# Tuning a minibinder against a family 2 glycosyltransferase

The target is a family 2 glycosyltransferase from Geminocystaceae.

Target sequence: MVSLITTSKDRPRYLMECAKSVNSQLKQPHEWIIVIDGDDHAYEPVKDFVKKLVPQTVFHHAGDVGRNHALRIAHSLVTTDTVGWLDDDDTLHPHCLLECDKDVPFIYTDFYCVRGNAVPVIGIRNTKPYSYDTLLKDNIVFHYHQYSMALYDAVGGIDPTFDTTMDYELCLRLLRDVQPHKINIPLYFYRIHPYSITGRKRDRQILNKQRAINKNNK

Starting binder sequence: SIDDYDWEVENLTDEEFKKYAPKILDVIEGYDPDIKVRLIKIRLDDDGIVYAKVIDEKGRVAMPIEIFQ

In silico complex, binder last:
């Protein structure tokens, strides 16, 4: 059984398309844990929509704690052996959770890219071959991925000193001694932000990425 | 299935069409399974990128698709 986790801050409308994709899964998650990282009453109307489509959804309001802490809270609420990541601005292919129903400690898939807002352009991408050396250069195990809660607990979970790139840093620890299982099927729709946004806070992300690499380089 | 749809194909061999058409259909199923498709246009440009457009029953472009190598 798999539990999905999602964090969301200041963008409740993305959860509507996100929830439609969970409702369309050929194999339903056991639970969908949504941690709202902010005190935003705008989420109340979206909660009713989401619960109608996906009744196993659990909402948790964390206050304005930051994405790293919201992710730690989301993992603490998981009641199953397996956790899968679904970002609030992304959607799952309907076959995702069925194809990923395997008894292995870490799974990741190929993905589609989505650009634009009004009529989204959807690009098809193949992922690179896996090696830990390649992972030390770039996060090649993103979207979709899921892993055992036992593995998450064994590595100590999200490092709270990473307020960005915490997902990449976690994957470096999850996969230090574990070979991931790759499913060579695009099972996730990843939203790409426009270039006009990309330069504004990237310096912090670059520094944290290098710190994550330095921390986890054998 | 590929045969369930009307296609307008430009600058693709039969082998290229057989390679890319299933990927286009998977995007349609995965992103908007409720879409009512009238026509799918697909072409290969000189840049090596396959472009597709999904045309809905109202004649609008509902889903432009790009396949990179």

Every structure and binding effect described here is a computed prediction, not a measurement.

## The binder's first helix and pairing strand

Round 1. Is a binder with K23M and P64I predicted to at least match the starting design?

Result: Yes, it far surpasses it, and both mutations are kept. On the binder's fourth strand, Pro64 already makes a backbone hydrogen bond with target Ile122. Ile64 adds another with target Pro120, plausibly using the backbone NH that proline lacks. On the first helix, Met23 only grazes target Ile124, where Lys23 rested, and elsewhere binder Met63 leaves target Ile122. Better strand pairing may explain the gain, though neither mutation is tested alone.

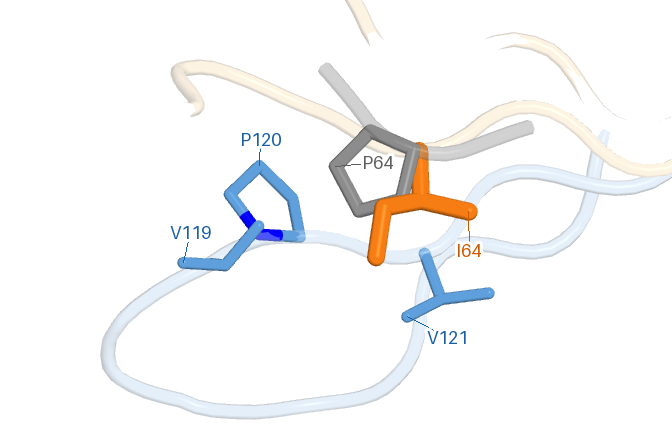
P64I beside target Val119, Pro120 and Val121, with the old side chain gray, the new one orange and target residues blue. Only one of the repeated predictions is pictured each time, with dashes for its possible hydrogen bonds; the text goes by what most predictions agree on, which may be fewer bonds.

Round 2. With E8V and V61I, is predicted binding more or less avid than in the best design so far?

Result: About equally avid, so neither is kept. Binder position 8 makes no lasting contact either way, and loop position 61 only brushes target Val119 as valine or isoleucine.

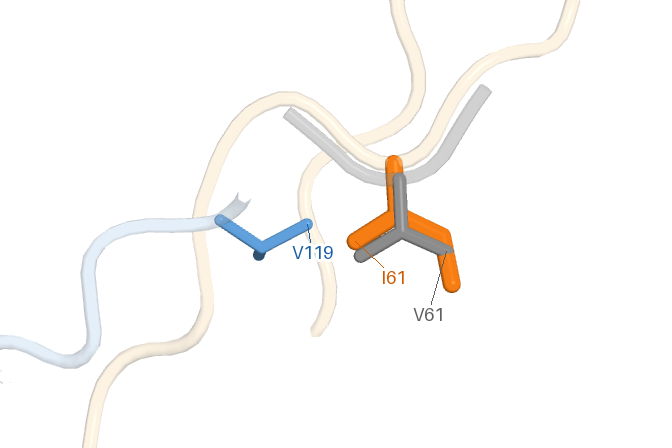
V61I beside target Val119.

Round 3. Is predicted binding lost with V61W and E66Y?

Result: Yes, it declines sharply. Binder Glu66 forms a salt bridge with target Arg115. Tyr66 lies against target Val121, Ile122 and Gly123 and still pairs through its backbone, but has no negative charge. Since binder Trp61 still only brushes target Val119, the missing salt bridge is the likelier cause.

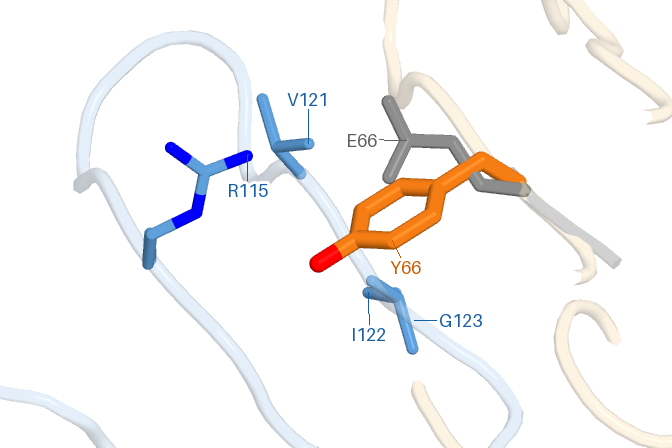
E66Y with target Arg115, Val121, Ile122 and Gly123.

Round 4. Is the Y31L and V61Q variant modelled to bind more tightly than the best design so far?

Result: No, predicted binding is far weaker. Binder Tyr31 sits against a hydrophobic patch of target Val114, Pro120, Ile122 and Phe189, and the smaller Leu31 reaches only the last two. That loss seems to outweigh the gains, which include binder Gln61 settling against target Val119 and binder Glu29 hydrogen bonding to target His95.

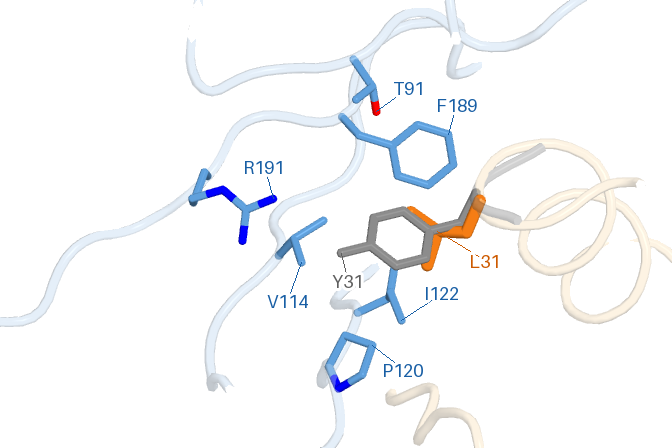
Y31L with target Val114, Pro120, Ile122 and Phe189.

## Along the pairing strand

Round 5. Would I64L and I65R make binding weaker or stronger than in the best design so far?

Result: Much weaker, the prediction says. The variant cannot be placed reliably on the target, so its contacts are unknown. Binder Ile65 only skims target Ile122, but a long, charged arginine there might disturb the strand or the binder's own packing.

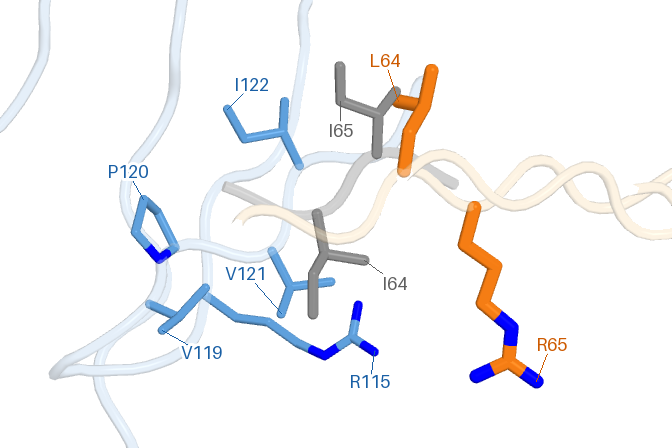
I64L and I65R laid onto the earlier design's pose, near target Arg115 and Val119 through Ile122.

Round 6. Does a binder with I65R and E66G clear the bar set by the best design so far?

Result: No, it is predicted to fall far short, again with no dependable binding position. Binder Gly66 cannot form the salt bridge with target Arg115, and glycine's flexibility tends to destabilize strands. Binder Arg65 could also be responsible.

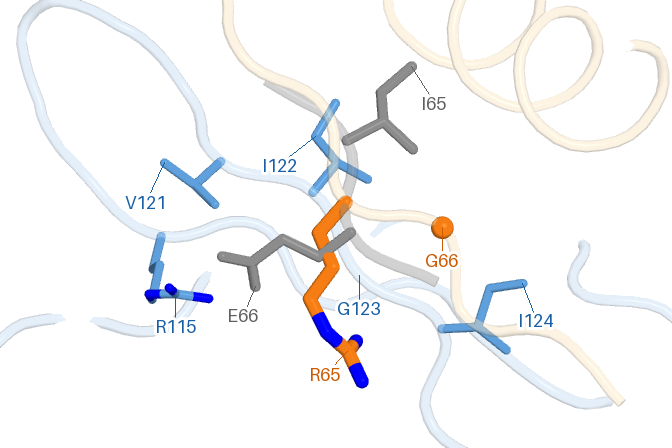
I65R and E66G laid onto the earlier design's pose, near target Arg115 and Val121 through Ile124.

Round 7. Should P22A and I64L give more or less avid binding than the best design so far?

Result: About equally avid in the prediction, and neither is kept. Binder position 22 has no stable target contact before or after. Leu64 does what Ile64 did, touching target Val119 and Val121 and bonding to the backbone of Pro120 and Ile122. This tolerance points to I65R as the problem in round 5.

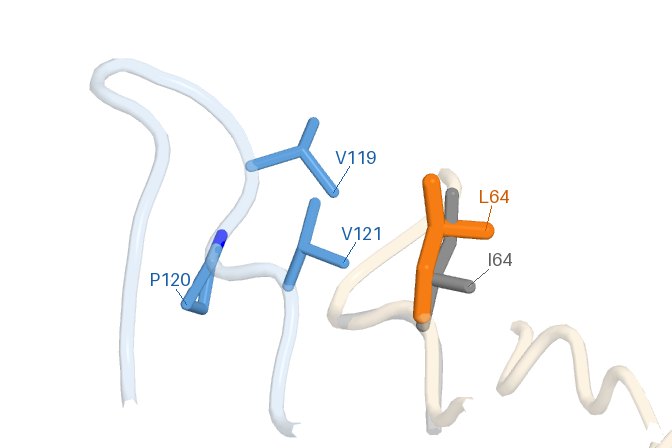
I64L beside target Val119, Pro120 and Val121.

## The helix face and the strand opposite target Arg115

Round 8. Do Y31I and V61M cost any predicted binding?

Result: Yes, a great deal. Like leucine, binder Ile31 keeps target Ile122 and Phe189 but loses Val114 and Pro120. Binder Asp26 also loses its side-chain hydrogen bonds to target His93 and Tyr112, gaining a backbone bond to His93 instead. Binder Met61 rests against target Val119, yet such additions apparently cannot replace the broad tyrosine ring.

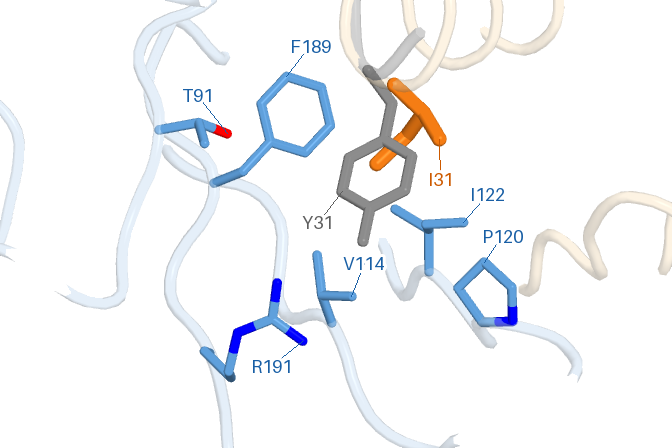
Y31I with target Val114, Pro120, Ile122 and Phe189.

Round 9. Are I65K and E66Y expected to tighten binding over the best design so far?

Result: No, predicted binding is much weaker, and no trustworthy complex emerges. The variant combines two suspect changes: a positive charge replacing hydrophobic binder Ile65, and removal of the partner for target Arg115.

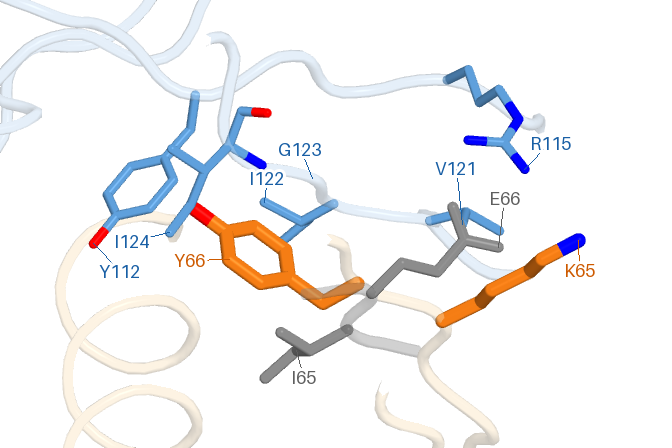
I65K and E66Y laid onto the earlier design's pose, near target Tyr112, Arg115 and Ile122.

Round 10. Would the G30Y and E66W variant bind more weakly or more strongly than the best design so far?

Result: Far more weakly, as modelled. Tiny binder Gly30 lightly touches target Leu92, His93, Pro94 and Phe189. Tyr30 leans on His93 and the binder shifts, perhaps from crowding. Binder Trp66 covers target Val121 through Gly123 but loses the salt bridge to Arg115, so either mutation may contribute.

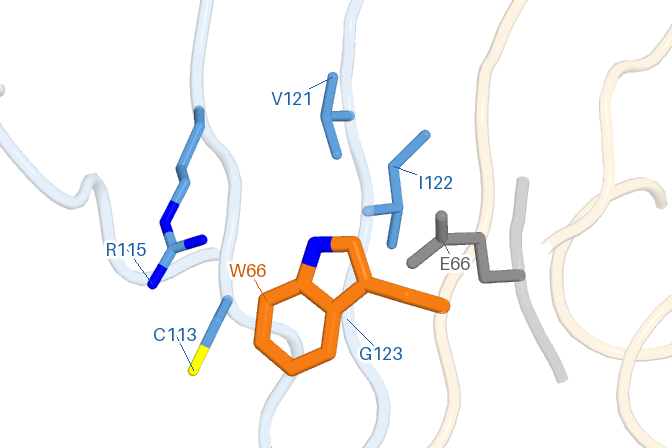
E66W with target Arg115, Val121, Ile122 and Gly123.

Round 11. Is a binder with G30F and E66T at least as good as the best design so far?

Result: No, its predicted binding falls well short. Binder Phe30 meets target His93, Pro94 and His95, and binder Phe68 gains backbone hydrogen bonds. Thr66 maintains strand pairing but loses target Arg115 and Val121. Extra contacts again seem a poor substitute for the charge pair.

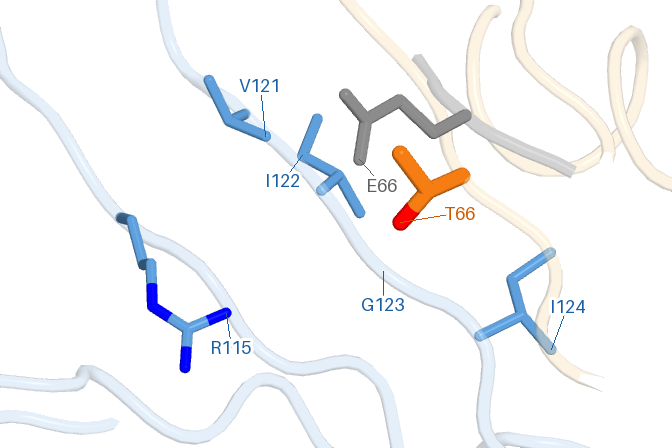
E66T with target Arg115 and Val121 through Ile124.

Round 12. Do V27L, G30H and E66W bind the target more or less avidly than the best design so far?

Result: Far less avidly, by prediction. Binder Val27 normally sits against target Tyr112 and Ile122. This variant enlarges both it and Gly30 while removing the salt bridge, and its placement is too uncertain for contacts to explain the drop.

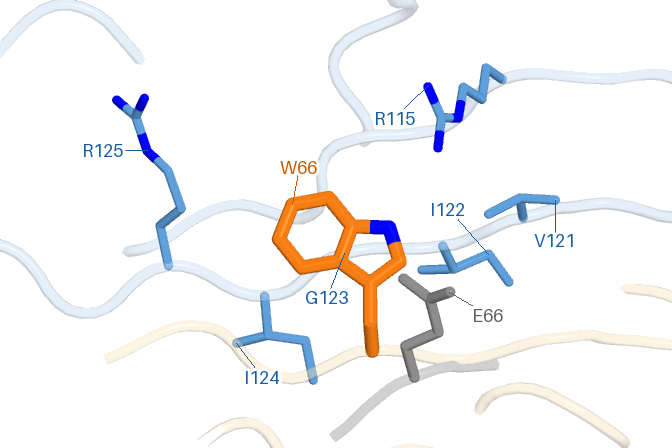
E66W with target Arg115 and Val121 through Arg125.

## Around target Tyr112 and the strand edge

Round 13. Is predicted binding lost with V27A, E29R and I64K?

Result: No, it improves, and all three mutations are kept. Binder Ala27 holds target Tyr112 but releases Ile122, while Arg29, like Glu29, only grazes target Pro94. Binder Lys64 preserves the backbone bonds and still meets target Val119 and Val121, presumably through its hydrocarbon stem. Binder Met63 now touches target Pro120, and binder Phe68 gains a backbone bond with target Ile124 and contact with Arg125. The strand may be settling more fully, but no single mutation can take the credit.

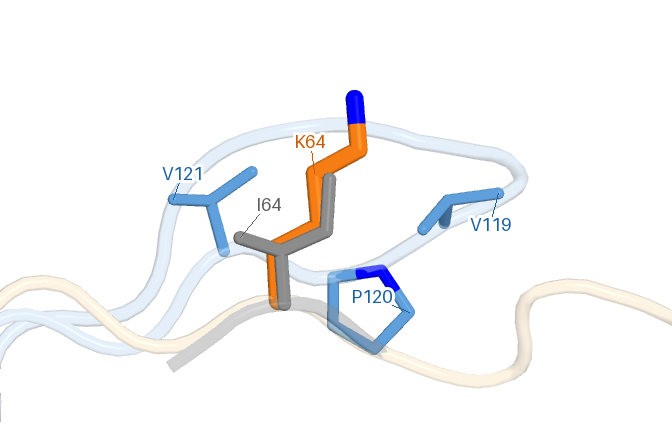
I64K beside target Val119, Pro120 and Val121.

Round 14. Does the A27R and E66W variant bind more tightly than the best design so far?

Result: No, computed binding is far weaker, with no reliable arrangement to inspect. Arginine may be too large for the place binder Ala27 occupies against target Tyr112, and tryptophan again removes the charge facing target Arg115.

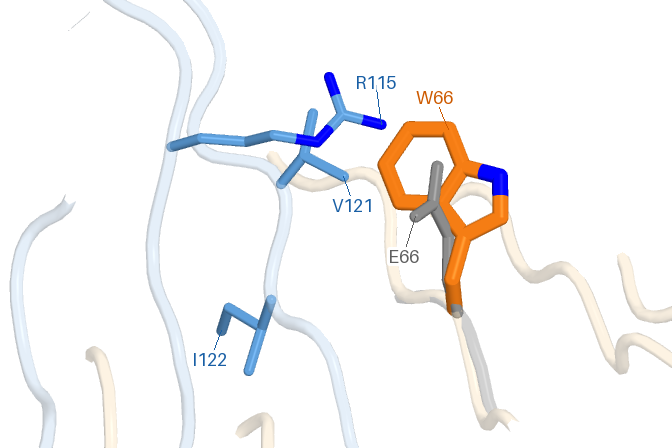
E66W laid onto the earlier design's pose, near target Arg115, Val121 and Ile122.

Round 15. Would D26T, K64Y and I67E weaken or strengthen binding relative to the best design so far?

Result: They are predicted to weaken it greatly. Binder Thr26 loses the hydrogen bonds Asp26 made with target His93 and Tyr112. Charged Glu67 hardly reaches target Ile124, which binder Ile67 lay against. Tyr64 keeps the contacts of Lys64, making the other two mutations the likelier causes.

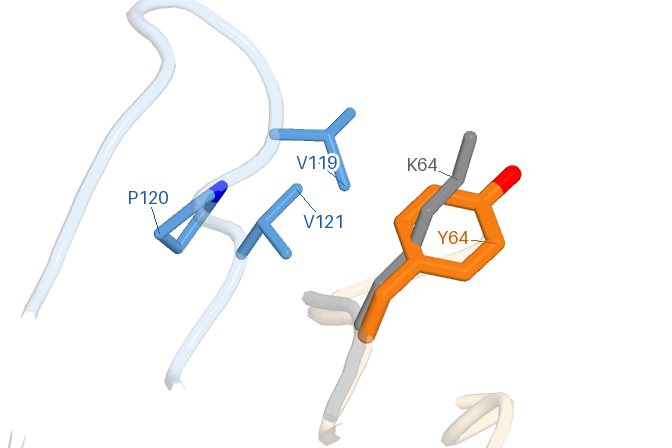
K64Y beside target Val119, Pro120 and Val121.

## What this target wants from a binder

The best design overall comes from round 13. It carries K23M, V27A, E29R and P64K relative to the start, and is predicted to bind far better, with a confidently modelled interface.

Final binder sequence: SIDDYDWEVENLTDEEFKKYAPMILDAIRGYDPDIKVRLIKIRLDDDGIVYAKVIDEKGRVAMKIEIFQ

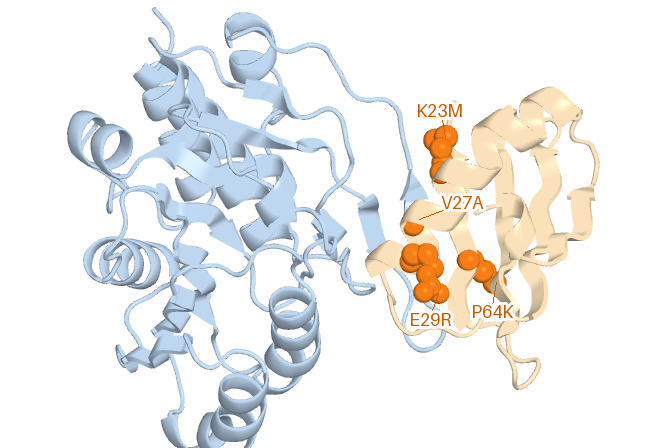
The final complex, with the target pale blue, the binder pale orange and side chains that differ from the start as orange spheres.

The predictions favor a binder strand whose positions 64, 66 and 68 pair with the target backbone from Pro120 to Ile124. Position 64 accepts isoleucine, leucine or lysine, all offering the backbone NH that proline lacks. Binder Glu66 supplies a negative charge for target Arg115, hydrophobic Ile67 covers target Ile124, and Phe68 lies against target Arg125.

On the binder's helix, they favor aromatic Tyr31 on the hydrophobic patch, Asp26 bonding to target His93 and Tyr112, a small residue at 27, and Met23 against target Ile124.

They argue against replacing binder Glu66, shrinking Tyr31, putting a positive charge at 65, or swapping out Asp26 and Ile67, though all these changes come bundled with others. Bulk at 27 or 30 is a less certain hazard, because every such variant also loses Glu66.